# Shaping an antibody interface against CheW

The target is the purine-binding chemotaxis protein CheW from Caldicoprobacter, and the binder is an antibody Fv.

Target sequence: MKLPKSSELKQYIVFEIDEEIYAVDVLFVESIERMAQITRVPHSPYEVLGVINLRGDVIPVMSARRVLGYEEIPLTDATRVAIVRHNEYRIGMIVDRVTEILNVPNDKVQWGVEALDGKRKGVISGLINLGDKPVMVMDIPRTLELLLN

Starting design: VH: DVQLQESGPSLVKPSQTLSLTCSVTGDSVDVGRWSWIRKFPGNRLEYMGYVSKSGRTYYNPSLKSRISITRDTSKNQYYLDLNSVTTEDTATYYCANLARSYWGQGTLVTVSA VL: DIVLTQSPATLSVTPGNSVSLSCRASQSILIALHWYQQKSHESPRLLIKAADERMSGIPSRFSGSGSGTDFTLSINSVETEDFGMYFCQQAYLFPLTFGGGTKLEIK

The site consists mostly of loops. It includes an acidic patch (Glu16, Asp18, Glu19, Glu20), a stretch from Glu71 to Asp77 that mixes acidic and hydrophobic side chains, helical Arg65 and Arg66, and a loop carrying Ile38 and Arg40.

Binder residues carry H: for the heavy chain or L: for the light chain, and target residues have no prefix. Numbering runs sequentially along each chain. All structures here are predicted, and each outcome comes from comparing modelled interfaces, not from measurement. Every step modifies the current lead, the best design so far.

## 1. L:Ala91Thr + L:Tyr92Asp

In CDR-L3, L:Ala91 grazes Ile73 and Pro74, while L:Tyr92 rests against Leu75 and shares a backbone hydrogen bond with it. What happens with threonine and aspartate here?

The variant ranks far lower, and the starting design remains the current lead. No reliable binding pose emerges. A backbone bond needs no particular side chain, but the aromatic ring may help hold it in place. The bulkier threonine could also contribute.

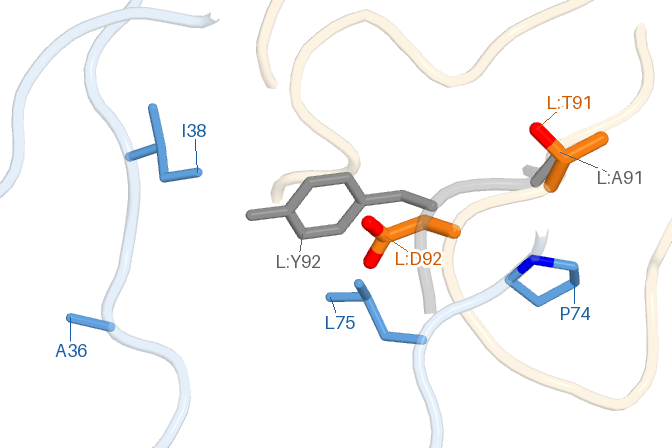
L:Tyr92Asp + L:Ala91Thr near Ile38, Pro74 and Leu75, with old side chains gray, new ones orange and target residues blue. Only one of the repeated predictions is pictured each time, with dashes for its possible hydrogen bonds; the text goes by what most predictions agree on, which may be fewer bonds.

## 2. H:Ser52Ala + H:Arg56Tyr + H:Ala99Val + L:Gln27Gly

In CDR-H2, H:Ser52 hydrogen-bonds to Glu19, and H:Arg56 forms salt bridges with Glu16 and Glu19 while lying against the like-charged Arg97. H:Ala99 just reaches Glu71, as L:Gln27 does Gln37. How do these swaps fare?

Computed binding goes down sharply, and the antibody cannot be placed with confidence. The CDR-H2 swaps are the likeliest cause, since they take a hydroxyl and a positive charge away from the acidic patch.

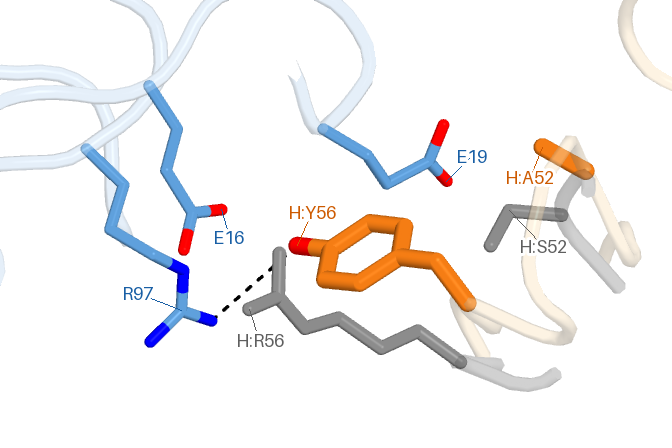
H:Arg56Tyr + H:Ser52Ala beside Glu16, Glu19 and Arg97.

## 3. H:Arg33Ile + L:Tyr92Leu

H:Arg33, in CDR-H1, leans on Ile73 with its charge close to Arg65, and L:Tyr92 sits against Leu75. What do aliphatic side chains do at these positions?

The pair is predicted to be very harmful, leaving no dependable pose. Hydrophobic character alone seems insufficient at one or both positions. As in step 1, L:Tyr92 is lost, though again alongside another change.

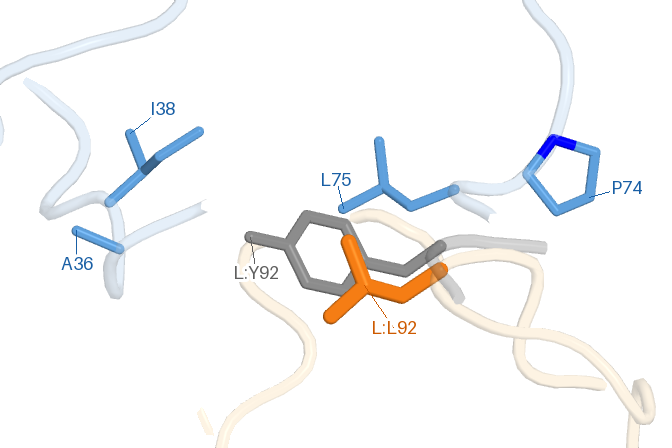
L:Tyr92Leu with Ala36, Ile38, Pro74 and Leu75.

## 4. H:Arg56Asn + L:Leu30Ile

H:Arg56 pairs with Glu16 and Glu19, while L:Leu30, in CDR-L1, nestles against Ile38 and Arg40. What follows from a neutral amide and a differently branched hydrophobe?

This design comes out far behind in the prediction, with its placement uncertain. Asparagine is shorter than arginine and uncharged, so lost salt bridges are a plausible reason, although the isoleucine may also matter.

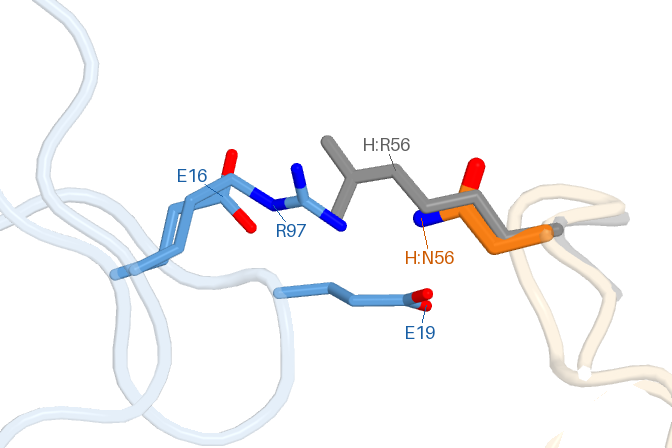
H:Arg56Asn overlaid on the earlier design's pose, near Glu16, Glu19 and Arg97.

## 5. L:Ala32Tyr + L:Ala91Ser

L:Ala32, in CDR-L1, has no consistent target contact, and L:Ala91 only brushes Ile73 and Pro74. What does enlarging both do?

Computed binding goes up greatly, and this becomes the current lead. L:Tyr32 hydrogen-bonds to Arg66 and Glu72 and presses against Glu72. Its hydroxyl can both donate and accept, which suits oppositely charged neighbours. L:Ser91 remains marginal, so the contacts point to tyrosine, but the swaps are not tested separately.

Elsewhere, salt bridges appear from H:Arg33 to Glu71 and from H:Lys53 to Glu20. H:Arg56 loses its packing with Arg97, as does L:Phe94 with Pro74.

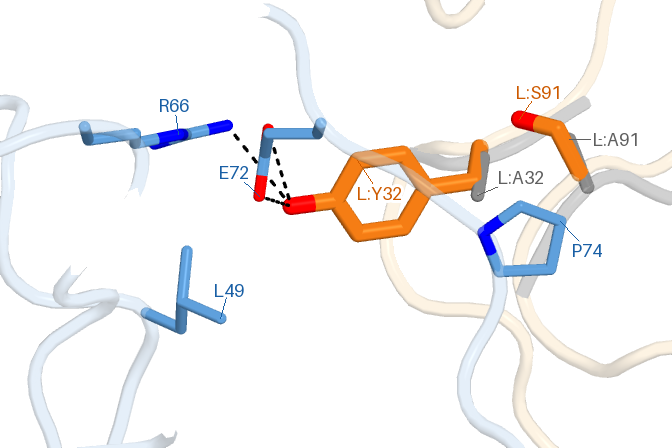
L:Ala32Tyr + L:Ala91Ser among Leu49, Arg66, Glu72 and Pro74.

## 6. H:Ala99Asn + L:Tyr32Arg + L:Ser91Leu + L:Leu93Trp

H:Ala99 skims Glu71, L:Tyr32 bonds to Arg66 and Glu72, L:Ser91 grazes Ile73 and Pro74, and L:Leu93 lies on Leu75. How does replacing them all compare?

It ranks far lower. L:Arg32 makes a salt bridge with Glu72 and bonds to the Ile73 backbone, but brings positive charge near Arg66. L:Trp93 covers Met35 and Leu75, L:Leu91 hardly meets Pro74, and H:Asn99 finds no steady partner. The bridge from H:Arg33 to Glu71 disappears. That loss and repulsion from Arg66 may outweigh the added contacts.

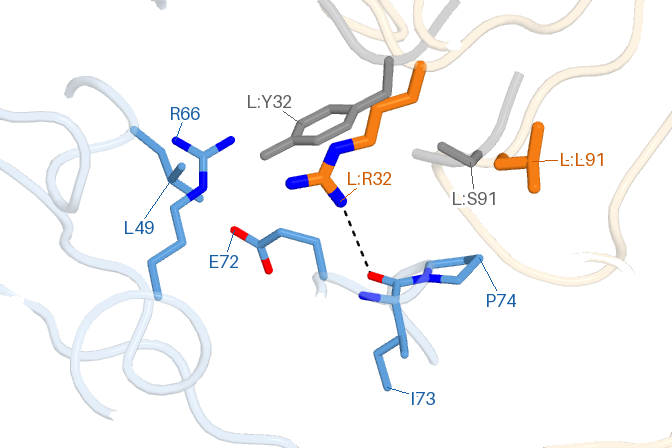
L:Tyr32Arg + L:Ser91Leu near Arg66, Glu72, Ile73 and Pro74.

## 7. H:Ser54Thr + L:Leu96Val

H:Ser54 hydrogen-bonds to Glu19 through both backbone and side chain, while L:Leu96 contacts Pro74. What comes of adding a carbon to one and removing a carbon from the other?

The pair is predicted to be helpful and is carried forward. H:Thr54 keeps those bonds and now also packs against Glu19, as does H:Arg56. L:Val96 scarcely reaches Pro74. Threonine's extra methyl may tighten the fit while preserving the hydroxyl, though valine's share is unknown.

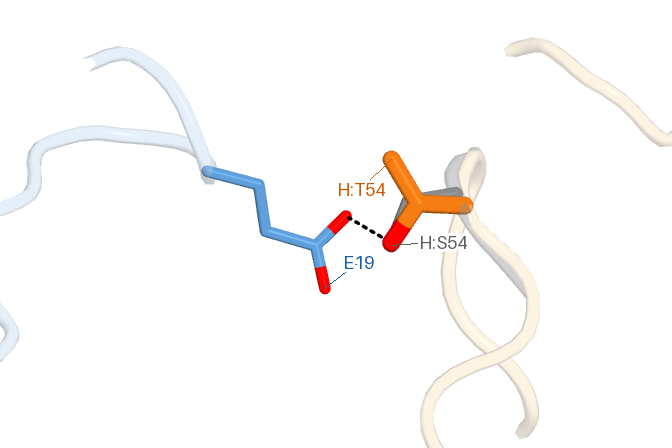
H:Ser54Thr beside Glu19.

## 8. H:Arg33Tyr + H:Tyr58Leu + L:Ile31Thr + L:Leu93Tyr

H:Arg33 bridges to Glu71 and touches Ile73, close to Arg65. H:Tyr58 grazes Glu19 and Arg97, L:Ile31 meets Arg40, and L:Leu93 meets Leu75. Where does this combination land?

It comes out ahead in the prediction and becomes the current lead. H:Tyr33 stays on Ile73 and trades the salt bridge for hydrogen bonds to Asp18 and Arg65. L:Tyr93 spans Leu75 and Thr76 and bonds to the backbone and side chain of Asp77. H:Leu58 contacts Thr76, and L:Thr31 stays on Arg40.

H:Thr54 loses its backbone bond, and L:Phe94 its packing with Thr76. Relief of repulsion near Arg65 and the new hydrogen bonds plausibly more than compensate.

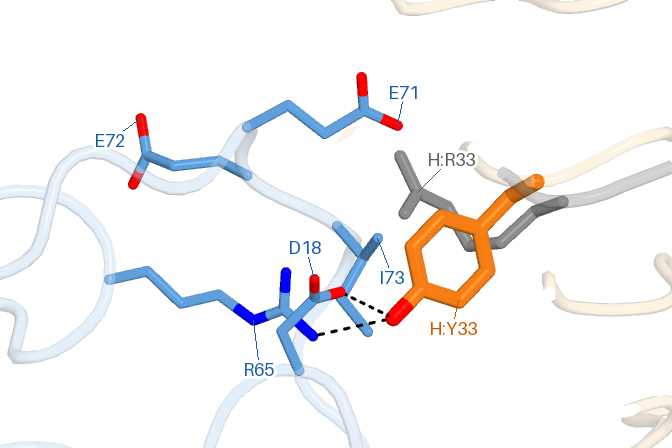
H:Arg33Tyr with Asp18, Arg65, Glu71 and Ile73.

## 9. H:Ser52Ala + H:Arg56Lys + H:Leu58His + L:Tyr92Val

H:Ser52 and H:Arg56 engage the acidic patch, H:Leu58 touches Thr76, and L:Tyr92 holds Leu75. What happens when all change but H:56 stays positive?

Computed binding drops steeply, and no trustworthy pose remains. Keeping the charge is not enough in this combination. Lysine itself is hard to judge, because H:Ser52 and L:Tyr92, both changed in earlier setbacks, go too.

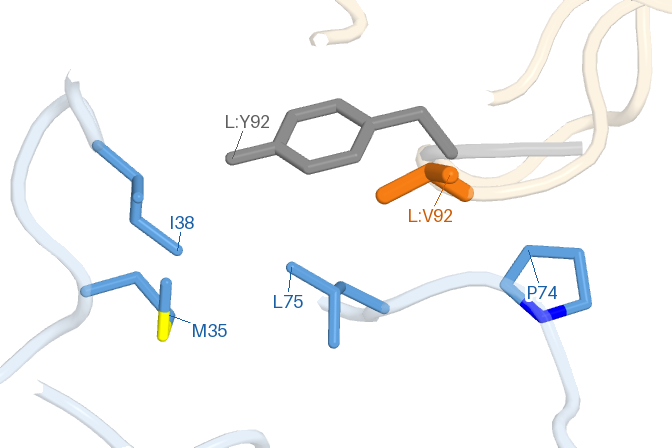
L:Tyr92Val overlaid on the earlier design's pose, near Met35, Ile38, Pro74 and Leu75.

## 10. H:Tyr50Asn + H:Thr54Val + H:Arg56Asn + L:Tyr32Trp

H:Tyr50 brushes Ile73, H:Thr54 bonds to Glu19, H:Arg56 pairs with Glu16 and Glu19, and L:Tyr32 links Arg66 and Glu72. How does this set rank?

Far below the current lead. H:Val54 still touches Glu19, and L:Trp32 lies against Leu49 and Glu72, but their hydrogen bonds are gone. H:Asn56 offers Glu19 a hydrogen bond in place of the salt bridges, and H:Asn50 makes no lasting contact. Packing appears to be a poor substitute for the lost polar interactions.

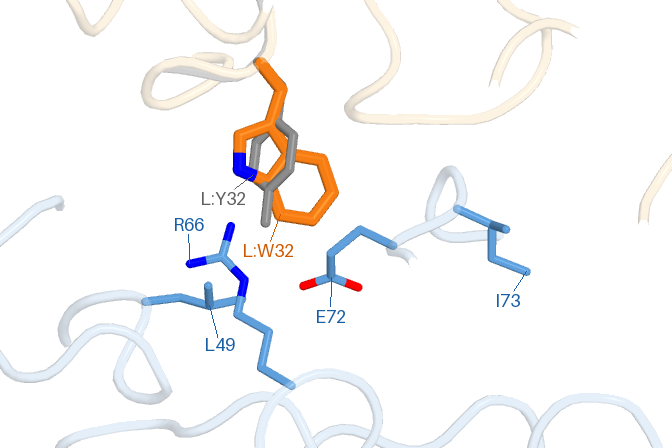
L:Tyr32Trp among Leu49, Arg66, Glu72 and Ile73.

## 11. H:Ala99Tyr + L:Tyr32Asp

H:Ala99, in CDR-H3, lightly touches Glu71 and Glu72, while L:Tyr32 bonds to Arg66 and Glu72. What if one position gains a tyrosine and the other gives one up?

The exchange is predicted to be harmful. H:Tyr99 settles against Glu71, but L:Asp32 has no steady partner. Aspartate is probably too short to replace tyrosine, and Glu72 may repel it.

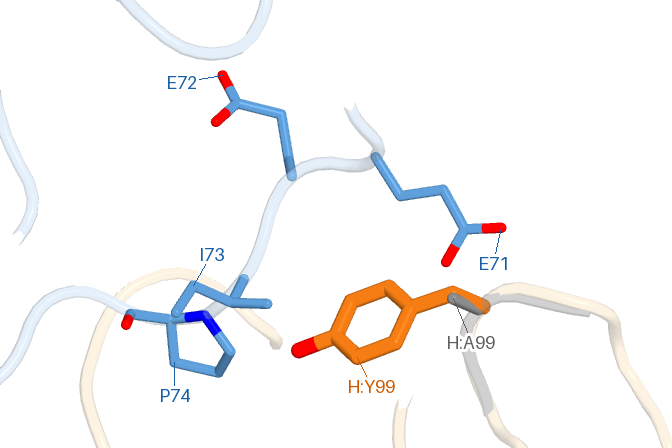
H:Ala99Tyr alongside Glu71, Glu72, Ile73 and Pro74.

## 12. H:Arg100Lys + L:Val96Ile

H:Arg100 forms a salt bridge with Glu71, and L:Val96 just reaches Pro74. What do these conservative swaps do?

Computed binding is about unchanged, and the current lead stays. H:Lys100 lets go of Glu71, while L:Ile96 packs against Pro74. H:Tyr33 gains contact with Glu71, and H:Lys53 loses its bond to the Asp18 backbone. The gains and losses may cancel, or each may matter little.

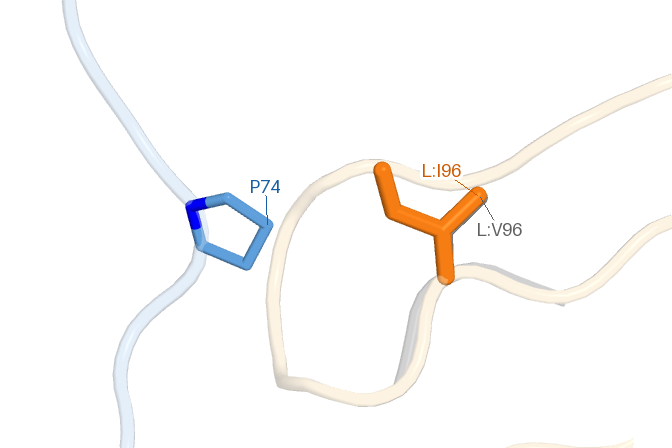
L:Val96Ile beside Pro74.

## 13. H:Tyr33Arg + H:Ser52Thr + H:Lys53Tyr + H:Leu58Lys

H:Tyr33 bonds to Asp18 and Arg65, and H:Ser52 to Glu19. H:Lys53 forms salt bridges with Asp18 and Glu20, and H:Leu58 rests on Thr76. What is the effect of rearranging the heavy chain's positive charges?

The variant falls far behind in the prediction and lacks a reliable pose. Earlier leads dock with H:Arg33, so that swap alone is an unlikely explanation. Removing H:Lys53 from its acidic partners is a reasonable suspect.

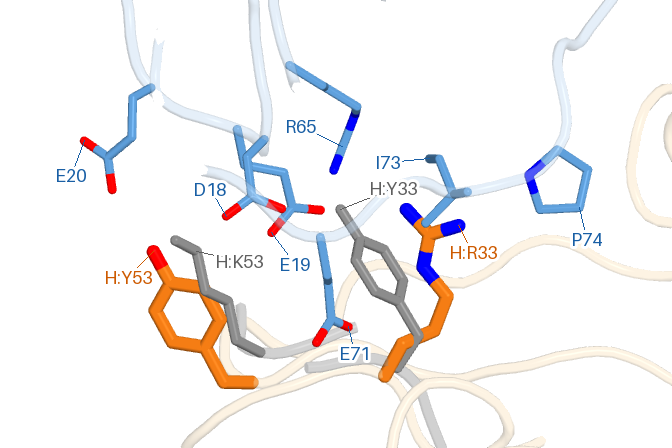
H:Tyr33Arg + H:Lys53Tyr overlaid on the earlier design's pose, near Asp18, Glu20, Arg65 and Ile73.

## 14. H:Gly32Ala + L:Tyr32Ala + L:Ser91Ala + L:Tyr93Leu

H:Gly32 skims Glu71, and L:Ser91 skims Ile73 and Pro74. L:Tyr32 engages Arg66 and Glu72, while L:Tyr93 runs from Leu75 to Asp77. What happens when these light-chain positions revert and H:32 gains a methyl?

The design ranks lower. Neither H:Ala32 nor L:Ala32 holds a contact, L:Ala91 stays marginal, and L:Leu93 keeps only Leu75. H:Thr54 regains its backbone bond, but H:Tyr33 loses Asp18, Arg65 and Ile73. The missing tyrosine contacts probably contribute, and H:Ala32 may disturb its neighbour.

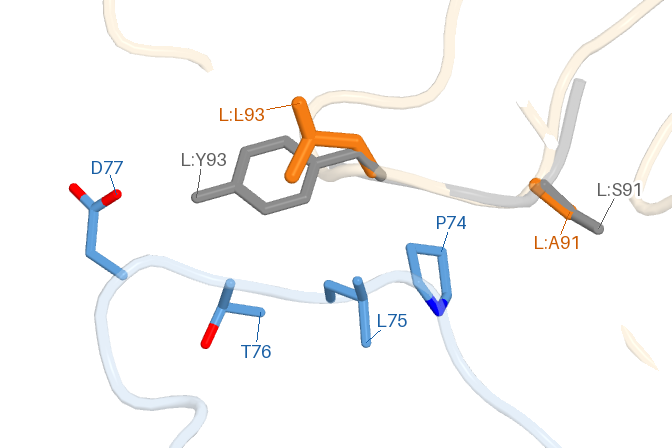
L:Tyr93Leu + L:Ser91Ala along Pro74, Leu75, Thr76 and Asp77.

## 15. H:Thr54Arg + L:Leu30Glu

H:Thr54 bonds to and touches Glu19, while L:Leu30 lies against Ile38. How do charged side chains fare here?

They are predicted to be very harmful. H:Arg54 ends up near the positive Lys133 instead of pairing with Glu19, and L:Glu30 merely grazes Gln37, Ile38 and Arg40. H:Lys53 gains contact with Glu19, but H:Arg56 loses its salt bridge there and L:Tyr32 loses its hydrogen bonds. A nearby opposite charge seems of little use without suitable geometry.

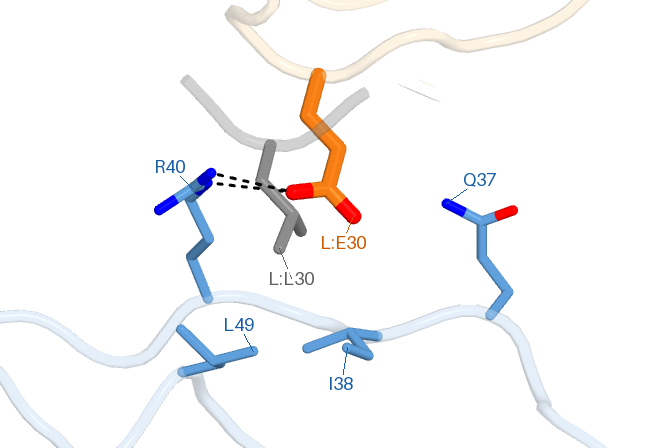
L:Leu30Glu near Gln37, Ile38, Arg40 and Leu49.

## What CheW wants from a binder

The best design is the lead from step 8, which also carries the swaps of steps 5 and 7. It ranks far higher than the start and has a confidently predicted interface.

Final design: VH: DVQLQESGPSLVKPSQTLSLTCSVTGDSVDVGYWSWIRKFPGNRLEYMGYVSKTGRTLYNPSLKSRISITRDTSKNQYYLDLNSVTTEDTATYYCANLARSYWGQGTLVTVSA VL: DIVLTQSPATLSVTPGNSVSLSCRASQSILTYLHWYQQKSHESPRLLIKAADERMSGIPSRFSGSGSGTDFTLSINSVETEDFGMYFCQQSYYFPVTFGGGTKLEIK

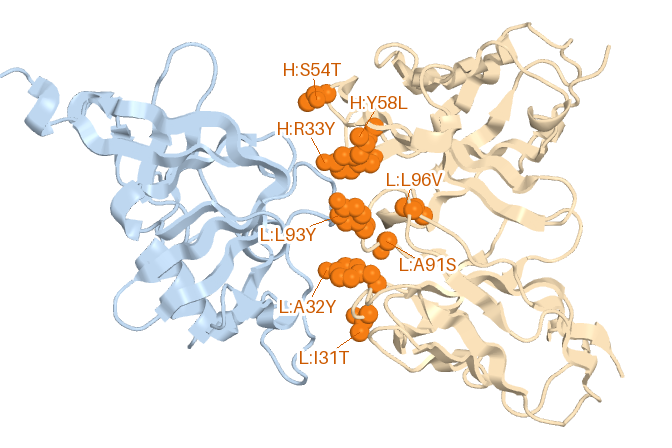
The final complex, with the target pale blue, the binder pale orange and side chains that differ from the start as orange spheres.

Every step combines swaps, so preferences at single positions are inferences. At the acidic patch, the predictions favor small hydroxyl side chains and long positive ones: H:Ser52 and H:Thr54 for Glu19, H:Lys53 for Asp18 and Glu20, and H:Arg56 for Glu16 and Glu19.

Where acidic and basic target residues meet, they favor neutral, hydrogen-bonding tyrosine: H:Tyr33 for Asp18 and Arg65, and L:Tyr32 for Arg66 and Glu72. Around Leu75 they favor an aromatic run, with L:Tyr92 and L:Phe94 pairing with its backbone and L:Tyr93 reaching Asp77. H:Leu58 and L:Leu30 add packing against Thr76 and Ile38, respectively. H:100 and L:96 tolerate a joint conservative change.

The predictions disfavor combinations that replace H:Ser52, H:Arg56, L:Tyr32 or L:Tyr92, remove the hydroxyl at H:54, put a charge at L:30, or bring arginine close to Arg65 or Arg66.